Our target is the capsid protein of Beihai levi-like virus 32.

The target sequence: MSKPIAIFKLRELSSDSTLFTLPGHSVTLPNTLGIVSHLPTPRKGNPGTVKTMRNLRKTILLGAGTASERAVPIVIKTETSFPVGTTEEDRAEVLKQMASFLIEEVKNNQELAYSGYVQDKYFIEDLVITE

The starting minibinder: SEQAEIIYLLTLSLVEMEFDDPFNSEERARRALEWMIRNPGPPDPDAPVDSEEERKFRRIYIRVYRVMREKFGLSDEQILEVLREALRLAQ

Here is the predicted structure of the unmutated complex.
């Protein structure tokens, strides 16, 4: 069987928040996934939106073992906004599209968020991702 | 303690969600915990706040207090002790 990409150890679960730690986590070098949900607030003519934010943090040691050693965070925040009344199928489709893009970014060594820094790593053509 | 570690890590994660400034998240988590200690007891969502930063700290405290109260079953006195221990971990 394939090696798991990530293992999430549950540390806290409440009605609207969840906290996981990942292998290698320590208090001084946190590696965590935090999840927060916001229930919809109906307004006149607007049934509201379910919003969920996720914060994946991995603390990295730059220059480990050298005089220039320092800890820095890599952070991925995602927010989904799902209006009340949307279907499970439509929500799943959007989630799959984003997940497919992130996986494709890794597979092709094209990290859009980082490539903007170097200016020569931008996608310059249509991207087609197949399963 | 495990409870204090969970509260510190949850606060850190919530601060990163509320502020778009990850390099300063550990400092902000410390400041949020300090604010909670200075404003003990059940958070009042209608109480005035002095700044947008404090409004975000109150929003974070509402969640963190609920975990300590409902999930950990802590009294207000015990909550304050956990917050103090979490602040020590944030150093």
């Amino acid at each position: 069987m394939s090696k798991p990409i990530a293992i999430f150890k549950l540390r806290e679960l409440s009605s609207d928040s969840t906290l996981f730690t990942l292998p290698g986590h320590s208090v001084t070098l946190p590696n965590t996934l935090g999840i927060v949900s916001h229930l919809p607030t109906p307004r006149k003519g607007n049934p509201g939106t379910v919003k969920t934010m996720r914060n994946l943090r991995k603390t990295i040691l730059l220059g480990a073992g050298t005089a220039s050693e320092r800890a820095v965070p890599i952070v991925i925040k995602t927010e989904t906004s799902f209006p009340v009344g949307t279907t499970e199928e439509d929500r799943a489709e959007v989630l799959k599209q984003m997940a497919s893009f992130l996986i494709e970014e890794v597979k092709n060594n094209q990290e859009l968020a980082y490539s903007g820094y170097v200016q020569d790593k931008y996608f310059i053509e249509d991207l087609v991702i197949t399963e | 303690s495990e409870q204090a570690e969970i509260i510190y890590l949850l606060t850190l994660s919530l601060v990163e969600m509320e502020f778009d400034d990850p390099f300063n998240s550990e400092e902000r988590a410390r400041r949020a915990l300090e604010w909670m200690i200075r404003n003990p007891g059940p958070p009042d969502p209608d109480a005035p706040v002095d700044s947008e930063e404090e409004r975000k700290f109150r929003r974070i405290y509402i969640r963190v207090y609920r975990v300590m109260r409902e999930k950990f079953g802590l009294s207000d006195e015990q909550i304050l002790e956990v917050l103090r221990e979490a602040l020590r971990l944030a150093q």

Every structure and every change in binding you will meet here is a computed prediction, not a measurement.

We begin with the replacement L10F, for which predicted binding to the target is higher. In the binder's first helix, Leu10 only grazes the target's Leu19, whereas the phenylalanine ring rests against the target's Ser17. The larger side chain presumably fills space that leucine leaves open. That seems to outweigh losing the binder's Leu9 contact with target Thr32, and its Arg63 hydrogen bond to the backbone of target Asp16. This design becomes the running best.

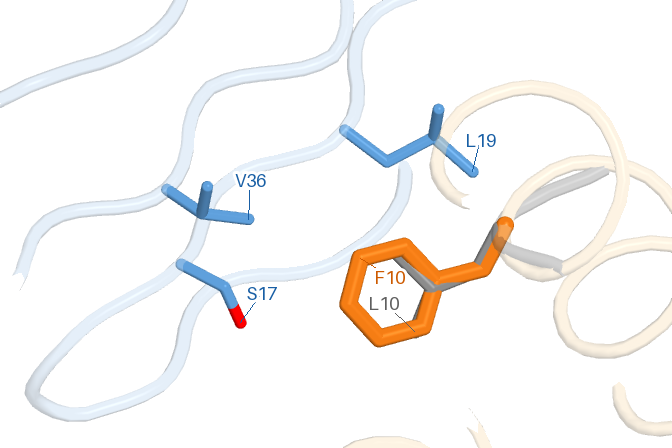
L10F beside target Ser17, Leu19 and Val36, with the old side chain in gray, the new one in orange and the target's residues in blue. Dashes in these pictures mark polar contacts in a single prediction; a bond that most other predictions lack is treated as absent in the text.

Round two moves to the third helix. Were the binder to take on R63L and K71Y, we would expect essentially no change in binding. Arg63 forms a salt bridge with target Asp16, hydrogen bonds to His38 and the Ser37 backbone, and leans on Val36. Leucine keeps only the Val36 contact. At binder position 71, tyrosine trades lysine's hydrogen bond to the backbone of target Leu13 for packing against Glu12 and Leu13. Perhaps the new packing offsets the lost polar bonds, or perhaps those bonds are worth little. We keep neither replacement.

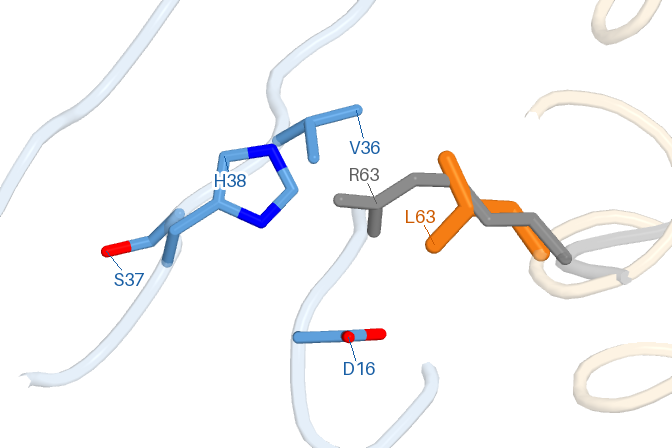
R63L with target Asp16, Val36, Ser37 and His38.

Probably, the next pair, L12W and E26Y, leaves the binder holding the target less tightly. Tryptophan in the first helix touches the same target residues as leucine, Pro30 and Arg57, so its bulk brings no new partner. In the second helix, tyrosine gives up Glu26's salt bridge to target Arg57 and finds no lasting contact. Either replacement could be responsible, and the running best stands.

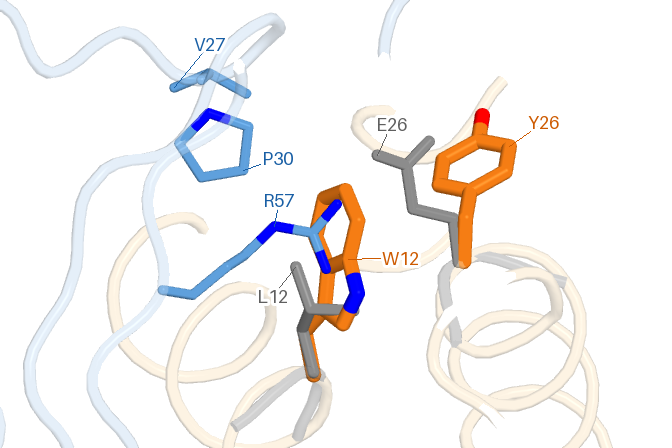
L12W and E26Y near target Val27, Pro30 and Arg57.

For E16D, in round four, computed binding is about steady. Although aspartate is one carbon shorter, this first-helix residue keeps its salt bridge to target Arg57, its hydrogen bond to Asn55 and its backbone hydrogen bond to Lys77. Its packing shifts from Arg57 to Asn55. Nearby, the binder's Pro22 gains contacts with target Arg57 and Pro73, while its Glu26 loses the salt bridge to Arg57. Either acid appears to serve, and the running best keeps glutamate.

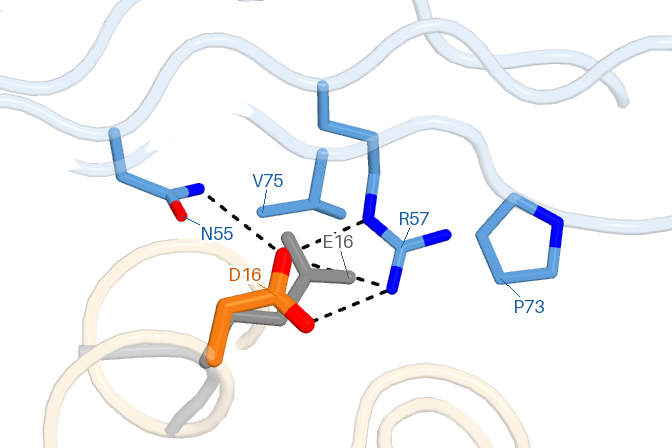
E16D among target Asn55, Arg57, Pro73 and Val75.

Now, were the binder to take on E16D together with K71N, the predicted result would be an improvement in binding. Aspartate behaves much as before, and the binder's Ser13 picks up a hydrogen bond to target Asn55. Asn71 preserves lysine's bond to the backbone of target Leu13, adds one to Glu12 and sits against Ser14. Since E16D alone makes little difference, the gain points to K71N, at least in the company of aspartate. A compact side chain may suit this edge of the target. Both replacements enter the running best.

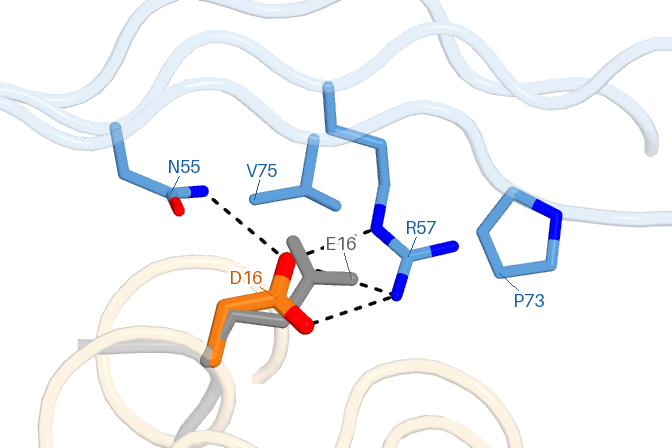
E16D, here made alongside K71N, with target Asn55, Arg57, Pro73 and Val75.

In round six, E26T and N71A probably leave the binder attached about as tightly. The binder's Glu26 is by now only brushing target Arg57 and Thr59, so threonine has little to lose. Alanine, however, gives up asparagine's hydrogen bonds and scarcely reaches target Glu12 and Leu13. The contacts do not explain why that costs so little, and we should hesitate to credit those bonds for the previous gain. The running best is unchanged.

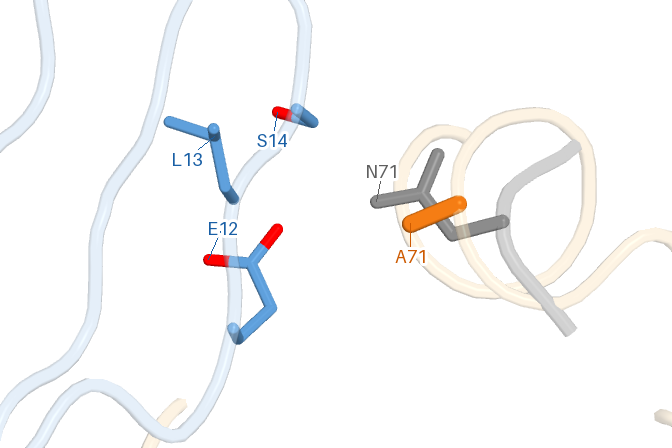
N71A beside target Glu12, Leu13 and Ser14.

For the trio E5P, F10E and E26D, predicted binding is much lower. Proline removes the salt bridge from binder Glu5 to target Arg11, loosens the contact with Val27, and lacks the backbone hydrogen that helps hold a helix together. Glutamate at binder position 10 replaces the ring on target Ser17 with a negative charge close to the target's own Glu12. The binder's Asp26 remains on the fringe of target Arg57. The first two replacements are the natural suspects, though we cannot divide the blame, and all three are dropped.

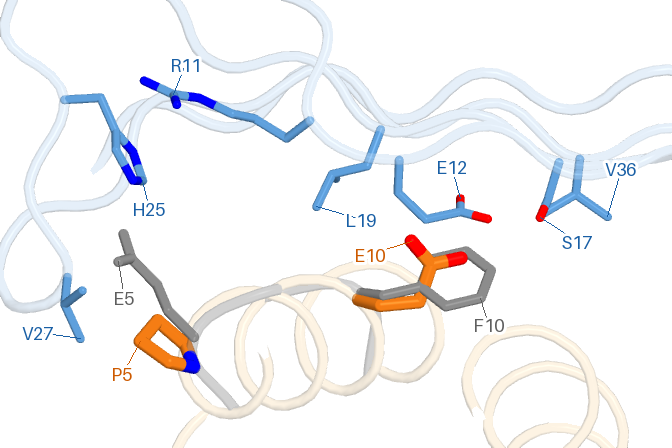
F10E and E5P with target Arg11, Glu12, Ser17, Leu19, His25, Val27 and Val36.

Were the binder to adopt I6T, R63W and N71T in round eight, we would expect binding to improve. In the first helix, Ile6 lies against target Arg11 and Glu12, and threonine instead offers Arg11 a hydrogen bond, a sensible match for a charged neighbor. Trp63 gives up arginine's polar bonds and spreads its ring over target Asp16, Ser17, Val36 and His38. Thr71 retains the bond to the backbone of target Leu13 and also nestles against that residue. All three pass into the running best, with the credit so far undivided.

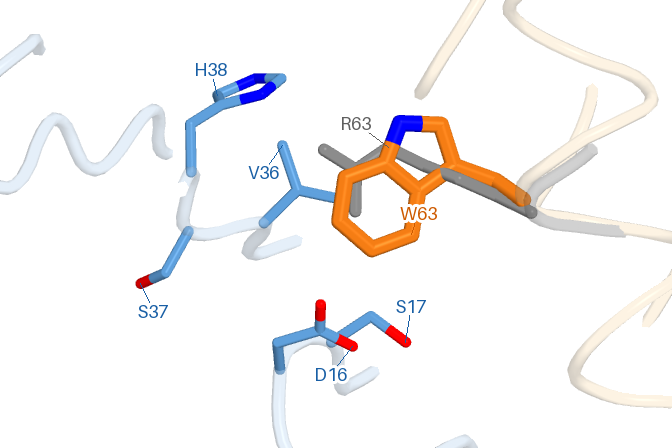
R63W against target Asp16, Ser17, Val36, Ser37 and His38.

Probably, the reversal W63R leaves the binder gripping the target about as tightly. Arginine recovers the salt bridge to target Asp16, hydrogen bonds to Ser17 and the Ser37 backbone, and still touches Val36. So this patch seems to accept either a broad ring or a positive charge, and round eight's gain more likely comes from one or both threonines. Tryptophan stays in the running best.

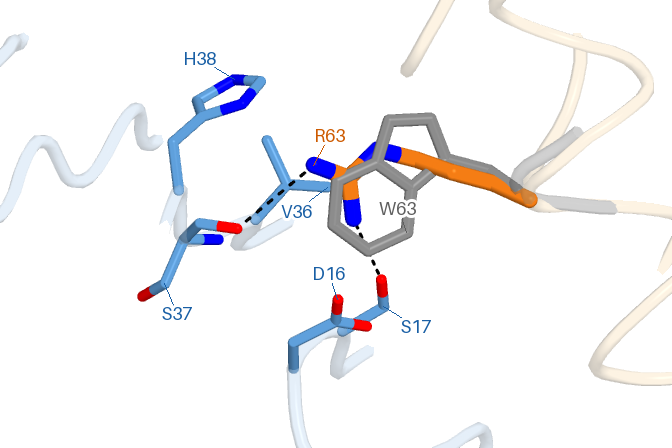
W63R facing target Asp16, Ser17, Val36, Ser37 and His38.

Round ten returns to the first helix, and for L12N with L14I, modelled binding is far lower. The binder's Leu12 lies across target Pro30 and Arg57, while the more polar asparagine holds on to neither. Ile14 actually makes better contact with target Val36 than leucine does. Elsewhere, the binder's Ser13 loses its bond to target Asn55 and its Pro22 slips off Val75. Losing the nonpolar packing at position 12 is a plausible cause, although isoleucine's poorer fit to a helix could contribute. We discard both.

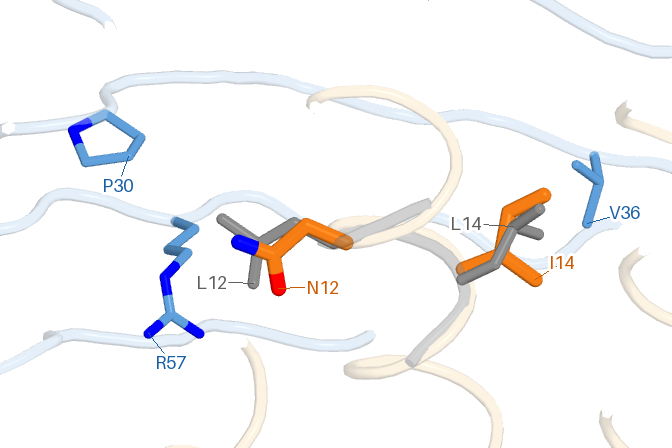
L12N and L14I with target Pro30, Val36 and Arg57.

Were the binder to take on L12D and P22I, the predicted result would be a large loss of binding. Asp12 makes a salt bridge with target Arg57 but abandons leucine's packing there and on Pro30. In the second helix, Ile22 still touches target Pro73 and Val75, yet loses proline's backbone hydrogen bond to Arg57. Notice that a new salt bridge does not rescue the design. Every departure from Leu12 so far accompanies a predicted loss, though always with a second replacement. The running best holds.

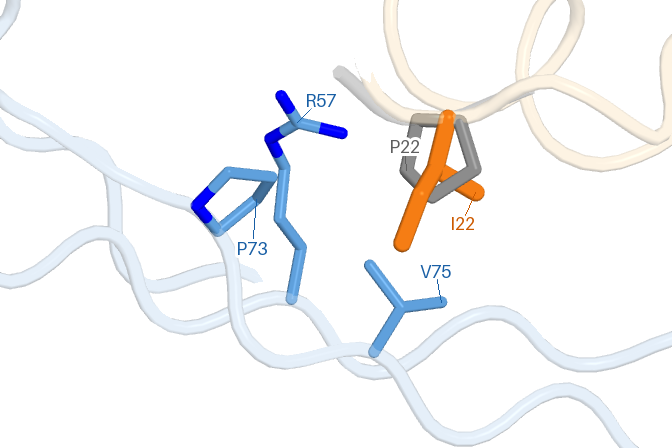
P22I beside target Arg57, Pro73 and Val75.

In round twelve, L14F probably leaves the strength of binding about where it is. Phenylalanine reaches target Val36, which the binder's Leu14 hardly meets. Meanwhile, the binder's Phe10 leaves Val36 for target Glu12, Thr18 and Leu19, and its Trp63 loses touch with target Asp16. The extra ring seems to redistribute the packing without improving it, so we stay with leucine.

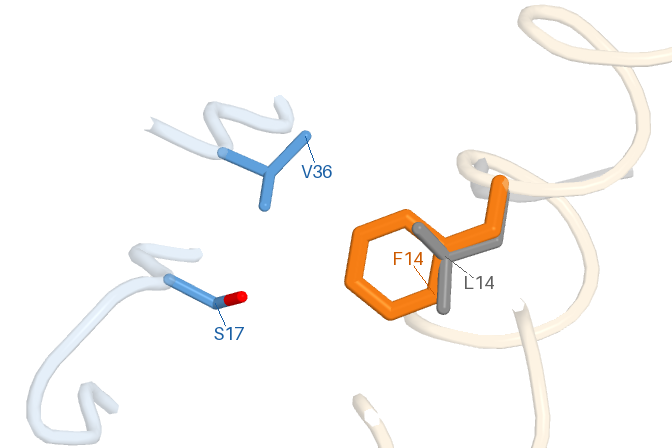
L14F near target Ser17 and Val36.

For N24E and A29V, both in the second helix, computed binding is higher. Neither position has a persistent contact with the target, before or after. In the neighboring loop, the binder's Phe19 regains a backbone hydrogen bond to target Lys77, while its Asp20 loses a salt bridge to that lysine. These contacts do not really explain the gain. An effect on how the helix and loop sit is conceivable, but that is a guess. Both replacements join the running best.

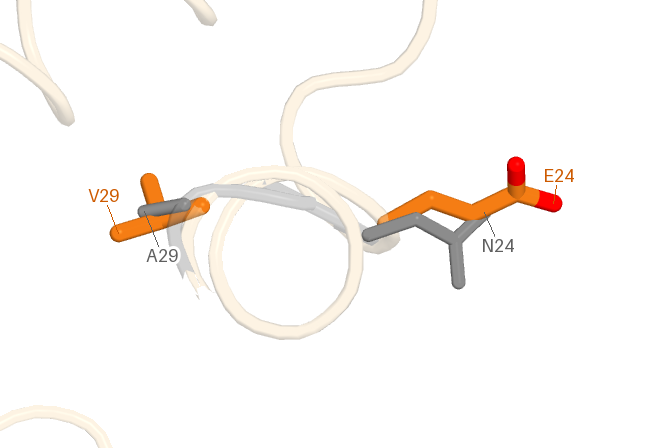
N24E and A29V, with no target residue close enough to be drawn.

Were the binder to accept S13L, F19W and F72H, we would expect a severe loss of binding. In the first helix, Leu13 presses on target Gly34 and Asn55, which serine now only skims. Trp19 loses the loop's backbone bond to target Lys77, and His72, in the third helix, gains a hydrogen bond to target Glu12. The binder's Phe10 also comes away from target Leu13 and Val36. Leucine may be too large for its spot and may push the helix off the target's strands, but the other replacements could matter too. None is kept.

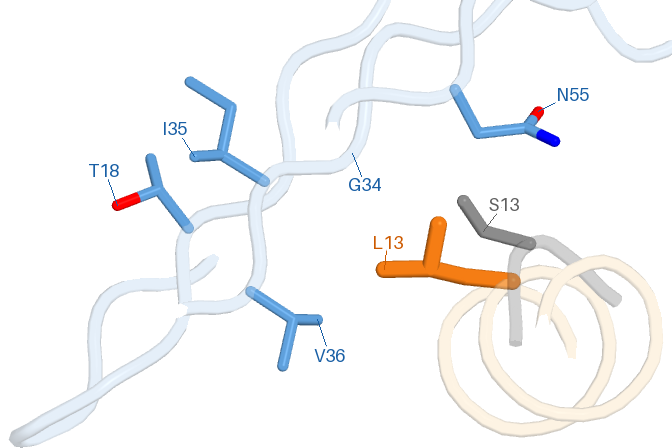
S13L with target Thr18, Gly34, Ile35, Val36 and Asn55.

Probably, D16N and F19Y, in round fifteen, leave the binder holding the target far less tightly. Tyr19 preserves the backbone bond to target Lys77. Asparagine is nearly the same shape as the binder's Asp16, but it is neutral. The salt bridge to target Arg57 becomes an ordinary hydrogen bond, and the hydrogen bond to Asn55 disappears. Since both glutamate and aspartate work here, the missing charge is the likeliest explanation, though tyrosine is not tested separately. The running best remains as it is.

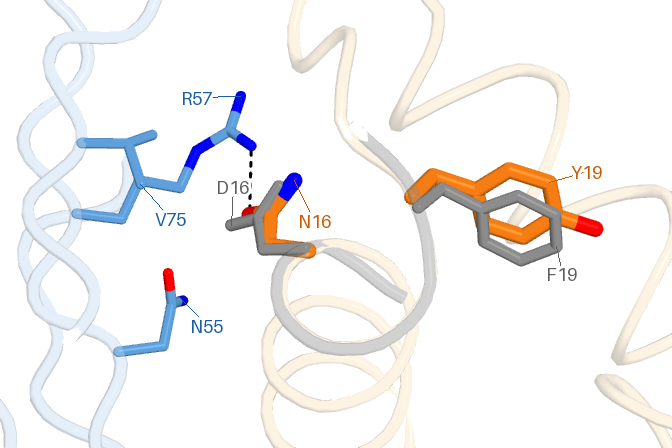
D16N and F19Y near target Asn55, Arg57 and Val75.

For T6D with V67W, predicted binding is lower. The binder's Asp6 turns threonine's hydrogen bond with target Arg11 into a salt bridge, but also brings its charge close to the target's negative Glu12. In the third helix, Trp67 touches target Glu12 and Leu19 in place of valine's partner, Leu13, and the binder's Phe10 and Thr71 stop packing against Leu13 as well. Repulsion, disrupted packing or both could be at work, and we set the pair aside.

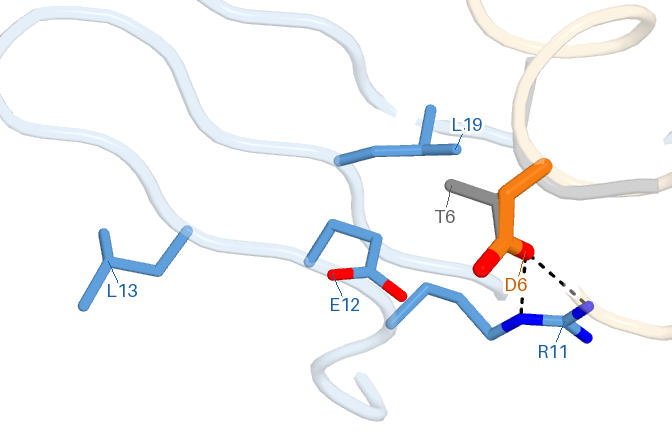
T6D among target Arg11, Glu12, Leu13 and Leu19.

That leaves the design from round thirteen as the best overall. It carries I6T, L10F, E16D, N24E, A29V, R63W and K71T. Its interface is modelled with confidence, and it is predicted to bind far better than the starting design.

Its sequence: SEQAETIYLFTLSLVDMEFDDPFESEERVRRALEWMIRNPGPPDPDAPVDSEEERKFRRIYIWVYRVMRETFGLSDEQILEVLREALRLAQ

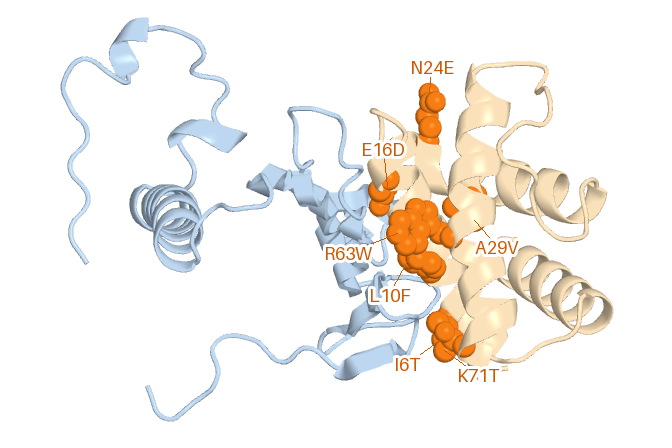
The whole final complex, with the target in pale blue, the binder in pale orange and the side chains that differ from the start as orange spheres.

So what does this target want? The predictions favor a first helix that lays nonpolar side chains along its strands and loops. The binder's Phe10 covers target Leu13, Ser17 and Val36, and its Leu12 covers Pro30 and Arg57. Its Tyr8, Leu9 and Met17, never varied here, extend that surface over target Val27, Pro30 and Met53. The predictions also favor an acid of either length at binder position 16, facing target Asn55 and Arg57, with Glu5 and a neutral, polar Thr6 meeting target Arg11.

Further along the binder, Phe19 holds target Lys77 through its backbone, and Pro22 and Phe23 rest on the target stretch from Val72 to Val75. Position 63 can be tryptophan or arginine, Arg66 pairs with target Asp16, and the compact Val67 and Thr71 fit around target Leu13. Glu24 and Val29 are favored as a pair, for reasons that remain unclear.

The warnings all come from combined replacements, so hold them more loosely. The predictions argue against acids at binder positions 6 and 10 near target Glu12, proline at 5, a polar or oversized residue at 12, a neutral residue at 16, and extra bulk at 13 or 67.